User: An arginine on one of this target's helices meets the binder twice over, through a salt bridge and a backbone hydrogen bond. The target is a response regulator transcription factor from Microbacterium, possibly just one domain of it, and the binder is a nanobody.

Target sequence: MGASSPMIAVVIDDDAAERSSVIEVLARAGLAVHSVSPATAVESVRRYSPVVTVLSIDIPDIPDTDGFEIARRIRAESATYLVVLSTRSAQSDVILGYQSGADCYMTKPLRPLELRARVEAMLRRARRS

Starting nanobody: QVQLQESGGGLVQPGGSLRLSCAASGRTSGIFAVSWFRQAPGKEREFVATADWDGGETFYADSVQGRFTVSRDNAKNTVYLQMNSLKPEDTAVYYCAIKGFDPSGTPARYWGQGTQVTVSS

Modelled complex:
Amino acid sequence: MGASSPMIAVVIDDDAAERSSVIEVLARAGLAVHSVSPATAVESVRRYSPVVTVLSIDIPDIPDTDGFEIARRIRAESATYLVVLSTRSAQSDVILGYQSGADCYMTKPLRPLELRARVEAMLRRARRS
Amino acid sequence: QVQLQESGGGLVQPGGSLRLSCAASGRTSGIFAVSWFRQAPGKEREFVATADWDGGETFYADSVQGRFTVSRDNAKNTVYLQMNSLKPEDTAVYYCAIKGFDPSGTPARYWGQGTQVTVSS
Repeated sequence: MGASSPMIAVVIDDDAAERSSVIEVLARAGLAVHSVSPATAVESVRRYSPVVTVLSIDIPDIPDTDGFEIARRIRAESATYLVVLSTRSAQSDVILGYQSGADCYMTKPLRPLELRARVEAMLRRARRS
Repeated sequence: QVQLQESGGGLVQPGGSLRLSCAASGRTSGIFAVSWFRQAPGKEREFVATADWDGGETFYADSVQGRFTVSRDNAKNTVYLQMNSLKPEDTAVYYCAIKGFDPSGTPARYWGQGTQVTVSS
């Protein structure tokens, strides 16, 4: 086995403050973080093969279903641990998130300690593989 | 390097029950999620349920909520789908899918070969 490379995370989040919080959590977990736009999200996941992807589905000026469609397209290309962030907390929206491929659905406002705990638990599994 | 074997399908009358099994073998230490999907003739594969491999919350498609239940037997590395109050619309090939990390730490998804469920009067 060669020397380990840093594991990669991809973040898709148009809210600058929230994006910065997500990046900080992932970087503190030891991940190399790539923040990308919704338009390049699927290509970036394909390119980087991230262990974790964080996707905010609250995309301005785009119908709500486009965020879930991005999740579906990501899942079609990758088994990444997919965290969906959303302001939408109705049970039907949460189910749609998981139906679209999410492994974790987190309602906003972002709770950085919860995200950290979920990501670190998942990384322990990746390192044990 | 993970192998999946689904079983438990069959023919059942409307209102009946079946329990599907998905047994995982090989390298199971990296698995973090299990999902059930189904595919009816002429239709796209449809999400049924997903659950954390080690427990936690299980999420169901609206069409099966309250009728289907996922459970797990850790000693056997087997996940079950209990299907109650079956309807003709539940007729499909059912697949389990497992997500985990391969030995290099890369995320991977593995599919079983499927088991047929037929609900007819």

How should I read the site?

Model: Numbering is sequential along each chain, with no antibody scheme. That arginine is the target's R125, and the binder also lies against the target's Y98 and M122. All structures and binding effects here are model predictions, so experiments might disagree. Each mutant is compared with the reference, the best design so far.

User: What does T50Y/F59Y/F101S do? In CDR2, T50 and F59 rest on the target's Y98, while F101 in CDR3 touches its V51, M122 and A126.

Model: It is predicted to bind far more weakly, with no reliable pose. Serine probably leaves a greasy patch uncovered, though either tyrosine could also be responsible. The starting design remains the reference.

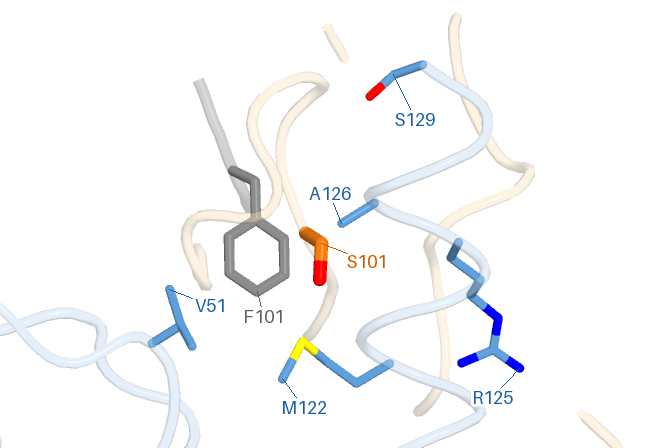
F101S near target V51, M122 and A126, with the old side chain gray, the new one orange and target residues blue. These views use one predicted model apiece and draw its polar contacts as dashes; a bond that most other predictions lack is treated as absent in the text.

User: And G30D/F101W? G30 in CDR1 only grazes the target's R125 and S129, and F101 sits on V51, M122 and A126.

Model: The modelled interaction gets stronger, and this becomes the reference. W101 keeps those partners and adds R125, while D30 hardly reaches R125. The larger ring plausibly covers the patch better, but the swaps aren't separated, and contacts change elsewhere too: framework R45 and F47 gain backbone hydrogen bonds to the target's Q99.

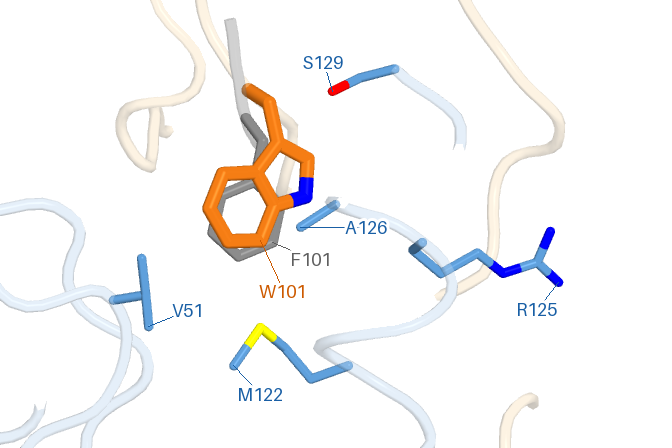
F101W beside target V51, M122, R125 and A126.

User: What about G55S/F59W/P107V? G55 in CDR2 brushes the target's R118, F59 lies along Q91, V94, I95 and Y98, and P107 in CDR3 meets V51, A79 and T80.

Model: The calculation strongly disfavors it and finds no convincing pose, so the reference stands. Tryptophan may be too bulky for that helix face, although the other swaps could matter as much.

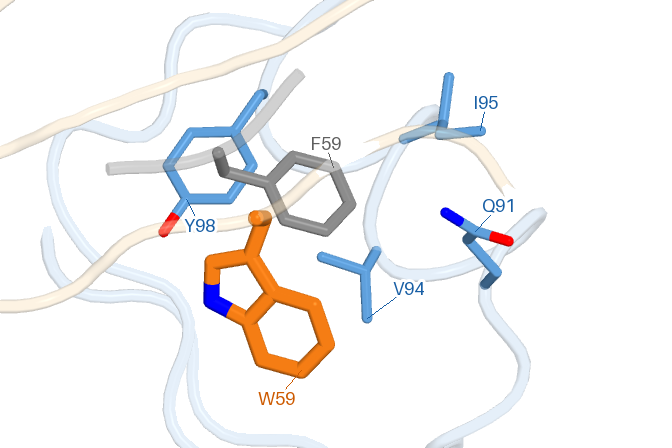
F59W with target Q91, V94, I95 and Y98.

User: A108 in CDR3 just skims the target's A79. How does A108Q fare?

Model: It is expected to hurt badly and is dropped. No dependable pose emerges. So faint an original contact doesn't explain this; perhaps glutamine disturbs the loop in this version of the binder.

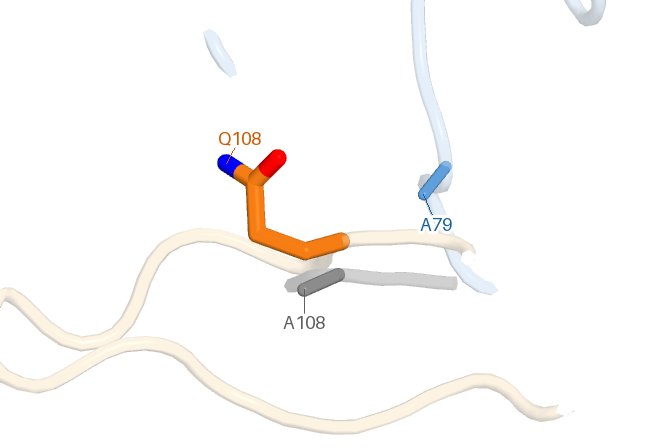
A108Q near target A79.

User: T50D/D54S changes two CDR2 residues: T50, on the target's Y98, and D54, which forms the salt bridge to R125. What happens?

Model: Predicted binding is much worse, the placement is uncertain, and neither swap is kept. Serine cannot form the salt bridge, and aspartate may suit an aromatic neighbour poorly, but their shares are unknown.

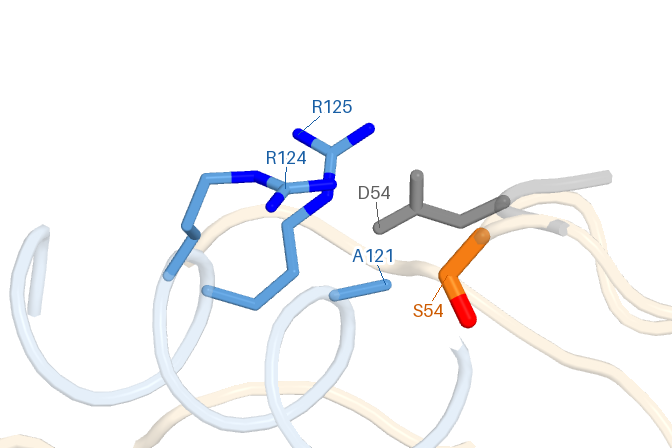
D54S, laid onto the earlier pose, near target A121, R124 and R125.

User: And D30L/D54R? D30 sits at the fringe of the target's R125, and D54 pairs with its charge.

Model: The modelled interaction gets far weaker, with no trustworthy pose, and the reference stays. Removing both acids and putting an arginine near R125 probably turns attraction into repulsion.

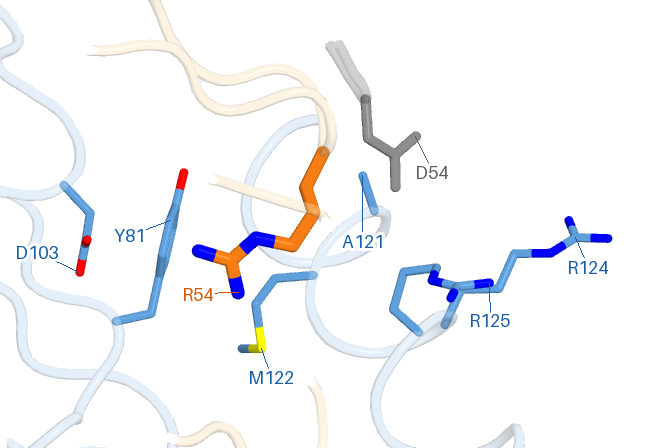
D54R with target residues including Y81, R124 and R125.

User: A33 in CDR1 has no consistent contact with the target. What does A33L do?

Model: It is predicted to bind more tightly and becomes the reference. L33 reaches the target's D103 and the pose shifts: the binder's S29 and I31 make backbone hydrogen bonds to R125, and its F32 meets Y81. Leucine seems to fill spare room and reseat the loop.

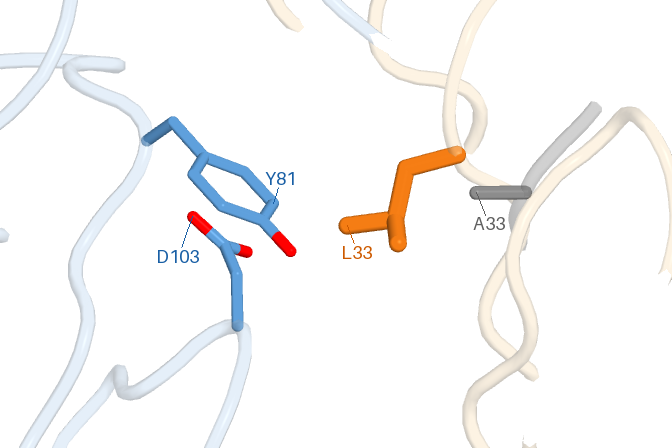
A33L beside target Y81 and D103.

User: How about F32L/F59Y? F32 in CDR1 lies against the target's Y81, M122 and R125, and F59 against V94, I95 and Y98.

Model: This pair is heavily disfavored by the calculation and is discarded. L32 loses Y81, Y59 loses I95, and W101 gives up a hydrogen bond to the backbone of the target's M122. A shorter side chain and an added hydroxyl may each loosen the fit.

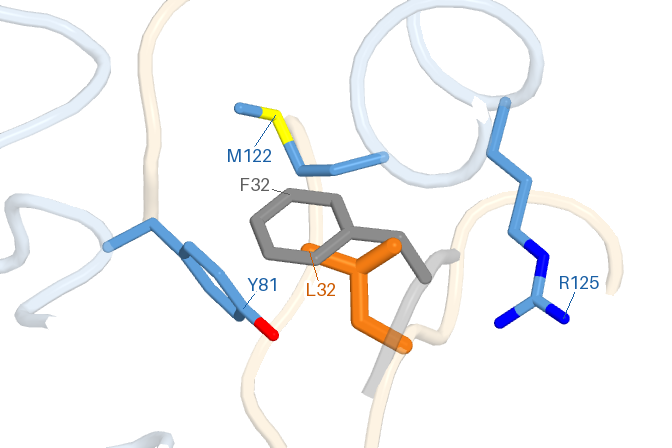
F32L with target Y81, M122 and R125.

User: What of F32Y/L33I/D54A? F32 touches the target's Y81, M122 and R125, L33 touches D103, and D54 is paired with R125.

Model: Predicted binding is about the same, so the reference is retained. Y32 keeps only R125, I33 takes over Y81, and A54 barely reaches A121. The salt bridge and CDR1's backbone bonds to R125 disappear. The contacts don't explain the tie, but the bridge appears dispensable in this combination.

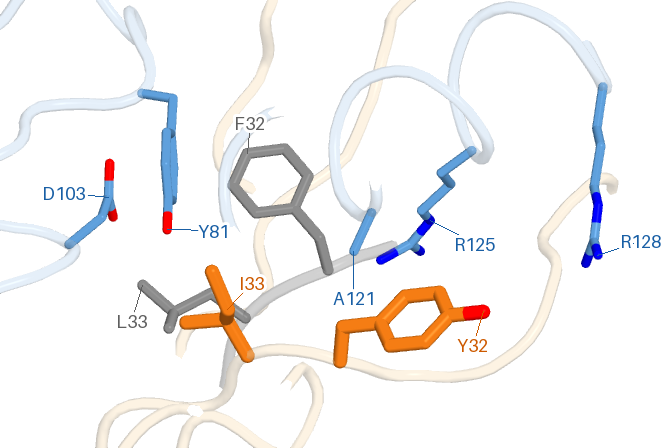
F32Y and L33I near target Y81, D103 and R125, with the old binder laid onto the new pose.

User: T50 rests on the target's Y98. What does T50I do alone?

Model: It is expected to help, and it is carried forward. I50 holds Y98 and also reaches the target's D103. Isoleucine keeps threonine's branched shape but replaces the hydroxyl with more hydrocarbon, which likely suits the aromatic ring.

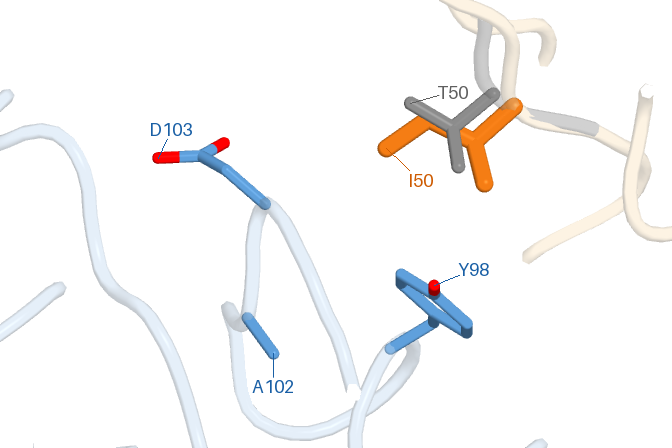
T50I with target Y98, A102 and D103.

User: And G105R/R109K, both in CDR3? G105 brushes the target's M7 and V51, and R109 sits near the like-charged R75.

Model: The mutant is predicted to bind worse and is set aside. R105 donates a hydrogen bond to the backbone of the target's A126, while K109 has no lasting contact. These changes don't account for the loss, though arginine might strain a loop shaped around glycine.

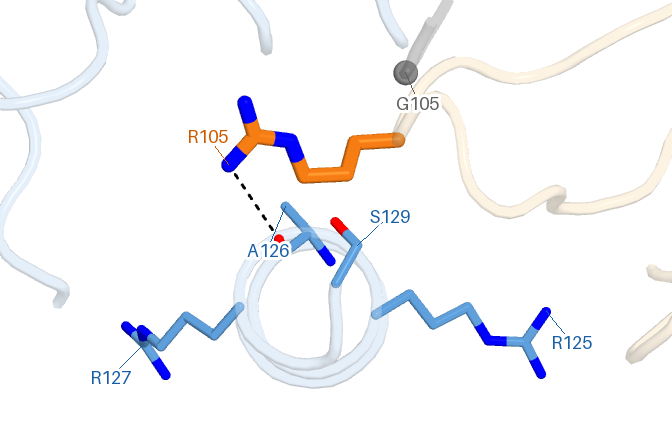
G105R near target R125, A126, R127 and S129, with the old binder laid onto the new pose.

User: What happens with D54W/A108G/R109L? D54 bridges to the target's R125, A108 grazes A79, and R109 is close to R75.

Model: The modelled interaction gets much weaker, leaving the reference in place. None of the new residues holds a contact, and the pose shifts. D30 gains salt bridges to the target's R125 and R128, but F32 leaves M122 and L33 leaves D103. The new charge pairs apparently cannot repay the disruption.

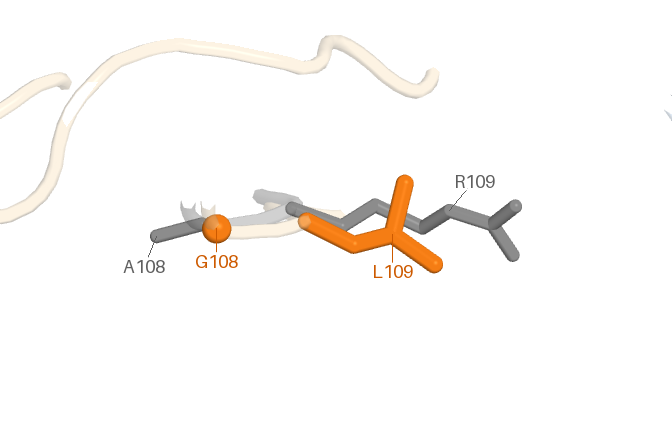
R109L and A108G, with the old binder laid onto the new pose and no target residue close enough to draw.

User: How does F59L/G105D/P107R do? F59 covers the target's Q91, V94, I95 and Y98, G105 skims M7 and V51, and P107 meets V51 and A79.

Model: It is predicted to bind far worse, never settling into a credible pose, and is not kept. Losing the ring could be costly, as could bringing charges to the nonpolar surface around V51.

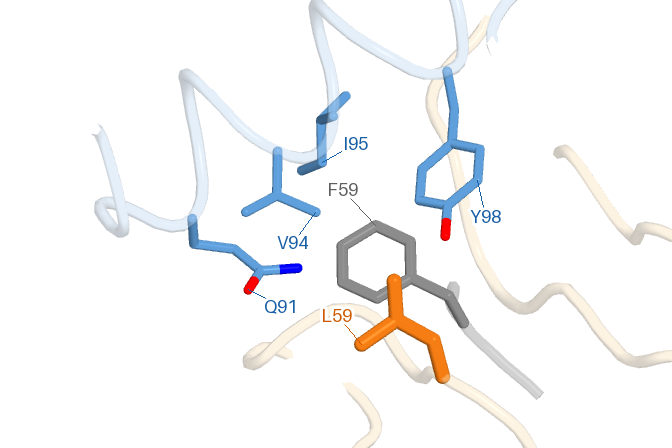
F59L against target Q91, V94, I95 and Y98.

User: What about D30S/P103S/S104R? D30 only brushes the target's R125 and R127, and the binder's P103 and S104, in CDR3, make no steady contact.

Model: The calculation favors it, making it the new reference. S30 lightly touches R125 and S129, while S103 and R104 stay clear of the target. Contacts offer no explanation; a change in loop shape or flexibility is one possibility.

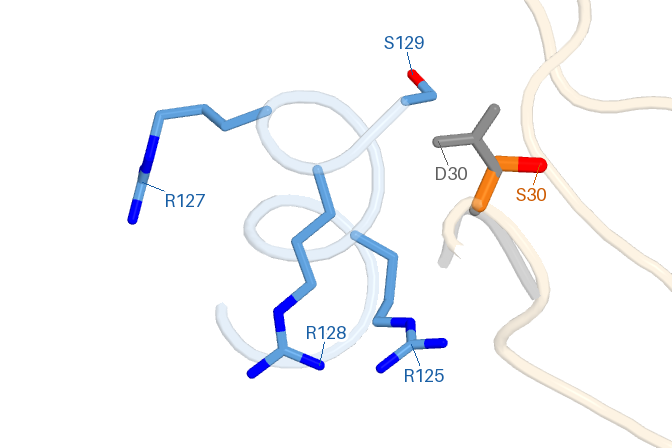
D30S near target R125, R127, R128 and S129.

User: And D52F/K99T/G105L? D52 in CDR2 grazes the target's R118, and G105 grazes M7 and V51. K99 in CDR3 forms a salt bridge with the target's D103 and hydrogen bonds to the backbone of A79 and T80, close to the positive R75.

Model: Little change is predicted, so the reference holds. F52 settles on Y81, R118 and A121, and L105 on M7, while T99 scarcely reaches A79. New packing may offset the lost polar bonds.

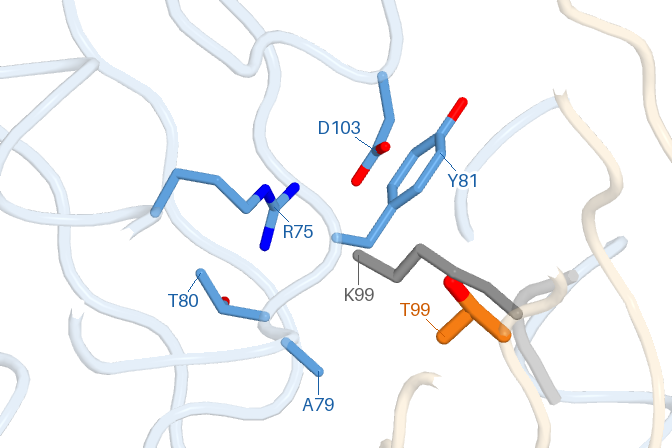
K99T among target R75, A79, T80, Y81 and D103.

User: What does I50T/K99A/A108Q do? I50 touches the target's Y98 and D103, K99 bonds to A79, T80 and D103, and A108 skims A79.

Model: It is expected to hurt and is not adopted. T50 keeps only Y98, A99 loses its contacts, and the binder's R109 takes over the salt bridge to D103. Undoing the favorable T50I probably contributes. Q108 just brushes A79 and a pose survives, so glutamine's effect seems to depend on its surroundings.

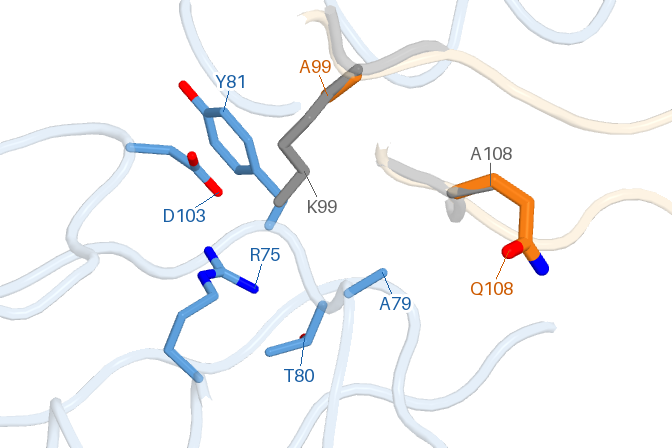
K99A and A108Q with target R75, A79, T80, Y81 and D103.

User: How about I31V/P107L? I31 in CDR1 hydrogen bonds to the target's R125 through its backbone, and P107 rests on V51.

Model: The modelled interaction is essentially unchanged, and so is the reference. V31 keeps the bond, as suits a backbone contact. L107 spreads over V51, A79, T80, Y81 and M122, so wider contact need not bring a predicted gain.

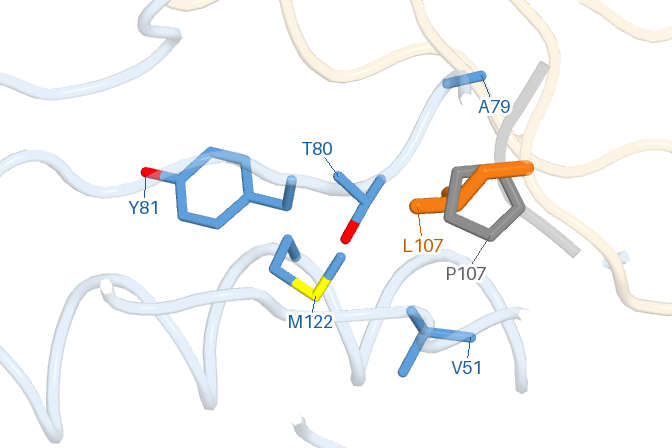
P107L with target V51, A79, T80, Y81 and M122.

User: And K99N alone? That lysine bonds to the target's A79, T80 and D103, with R75 nearby.

Model: It is predicted to bind about equally well, and lysine stays. N99 barely reaches A79 and D103. Lysine's bonds may be cancelled by repulsion from R75 and the cost of burying a charge.

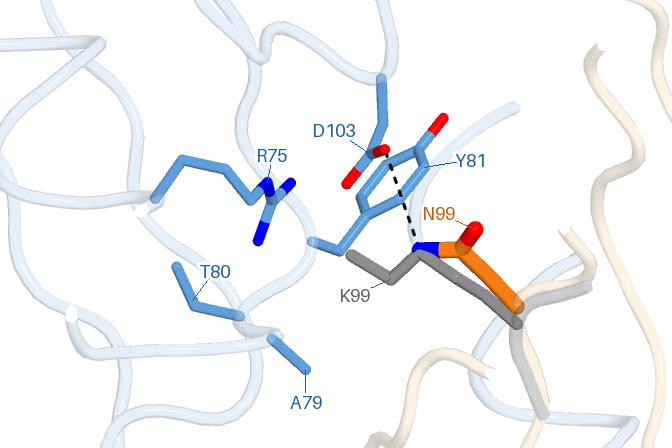
K99N near target R75, A79, T80, Y81 and D103.

User: Which design comes out best, then?

Model: The one carrying G30S/A33L/T50I/F101W/P103S/S104R relative to the start. It is predicted to bind far better than the starting nanobody, with a confidently modelled interface.

Final sequence: QVQLQESGGGLVQPGGSLRLSCAASGRTSSIFLVSWFRQAPGKEREFVAIADWDGGETFYADSVQGRFTVSRDNAKNTVYLQMNSLKPEDTAVYYCAIKGWDSRGTPARYWGQGTQVTVSS

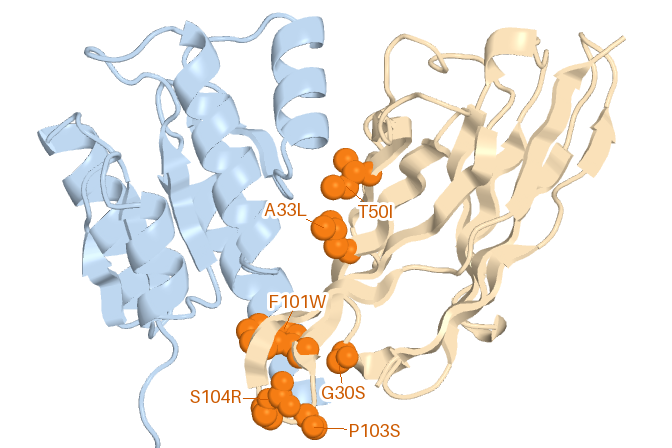
The whole final complex, with the target pale blue, the binder pale orange and side chains that differ from the start as orange spheres.

User: So what does this target want from a binder?

Model: The predictions favor nonpolar side chains that fit its surface. The clearest cases, each isolated by a single swap, are leucine at binder position 33, against the target's D103, and isoleucine at 50, against Y98 and D103. They also favor tryptophan at 101, over V51, M122 and A126, and phenylalanine at 59, along V94, I95 and Y98, though both were only changed alongside other swaps. The binder's F32 covers Y81 and M122, and its framework F47 meets Y98 and Q99.

Polar contacts look more negotiable. CDR1's backbone and D54 engage the target's R125, yet one mutant loses these bonds at no net predicted cost, and K99 can give way to asparagine.

The calculation argues against glutamine at 108. With less certainty, because the swaps came in groups, it also argues against arginine at 54, aspartate or tyrosine at 50, serine at 101, leucine at 32, charged residues at 105 or 107, and replacing F59.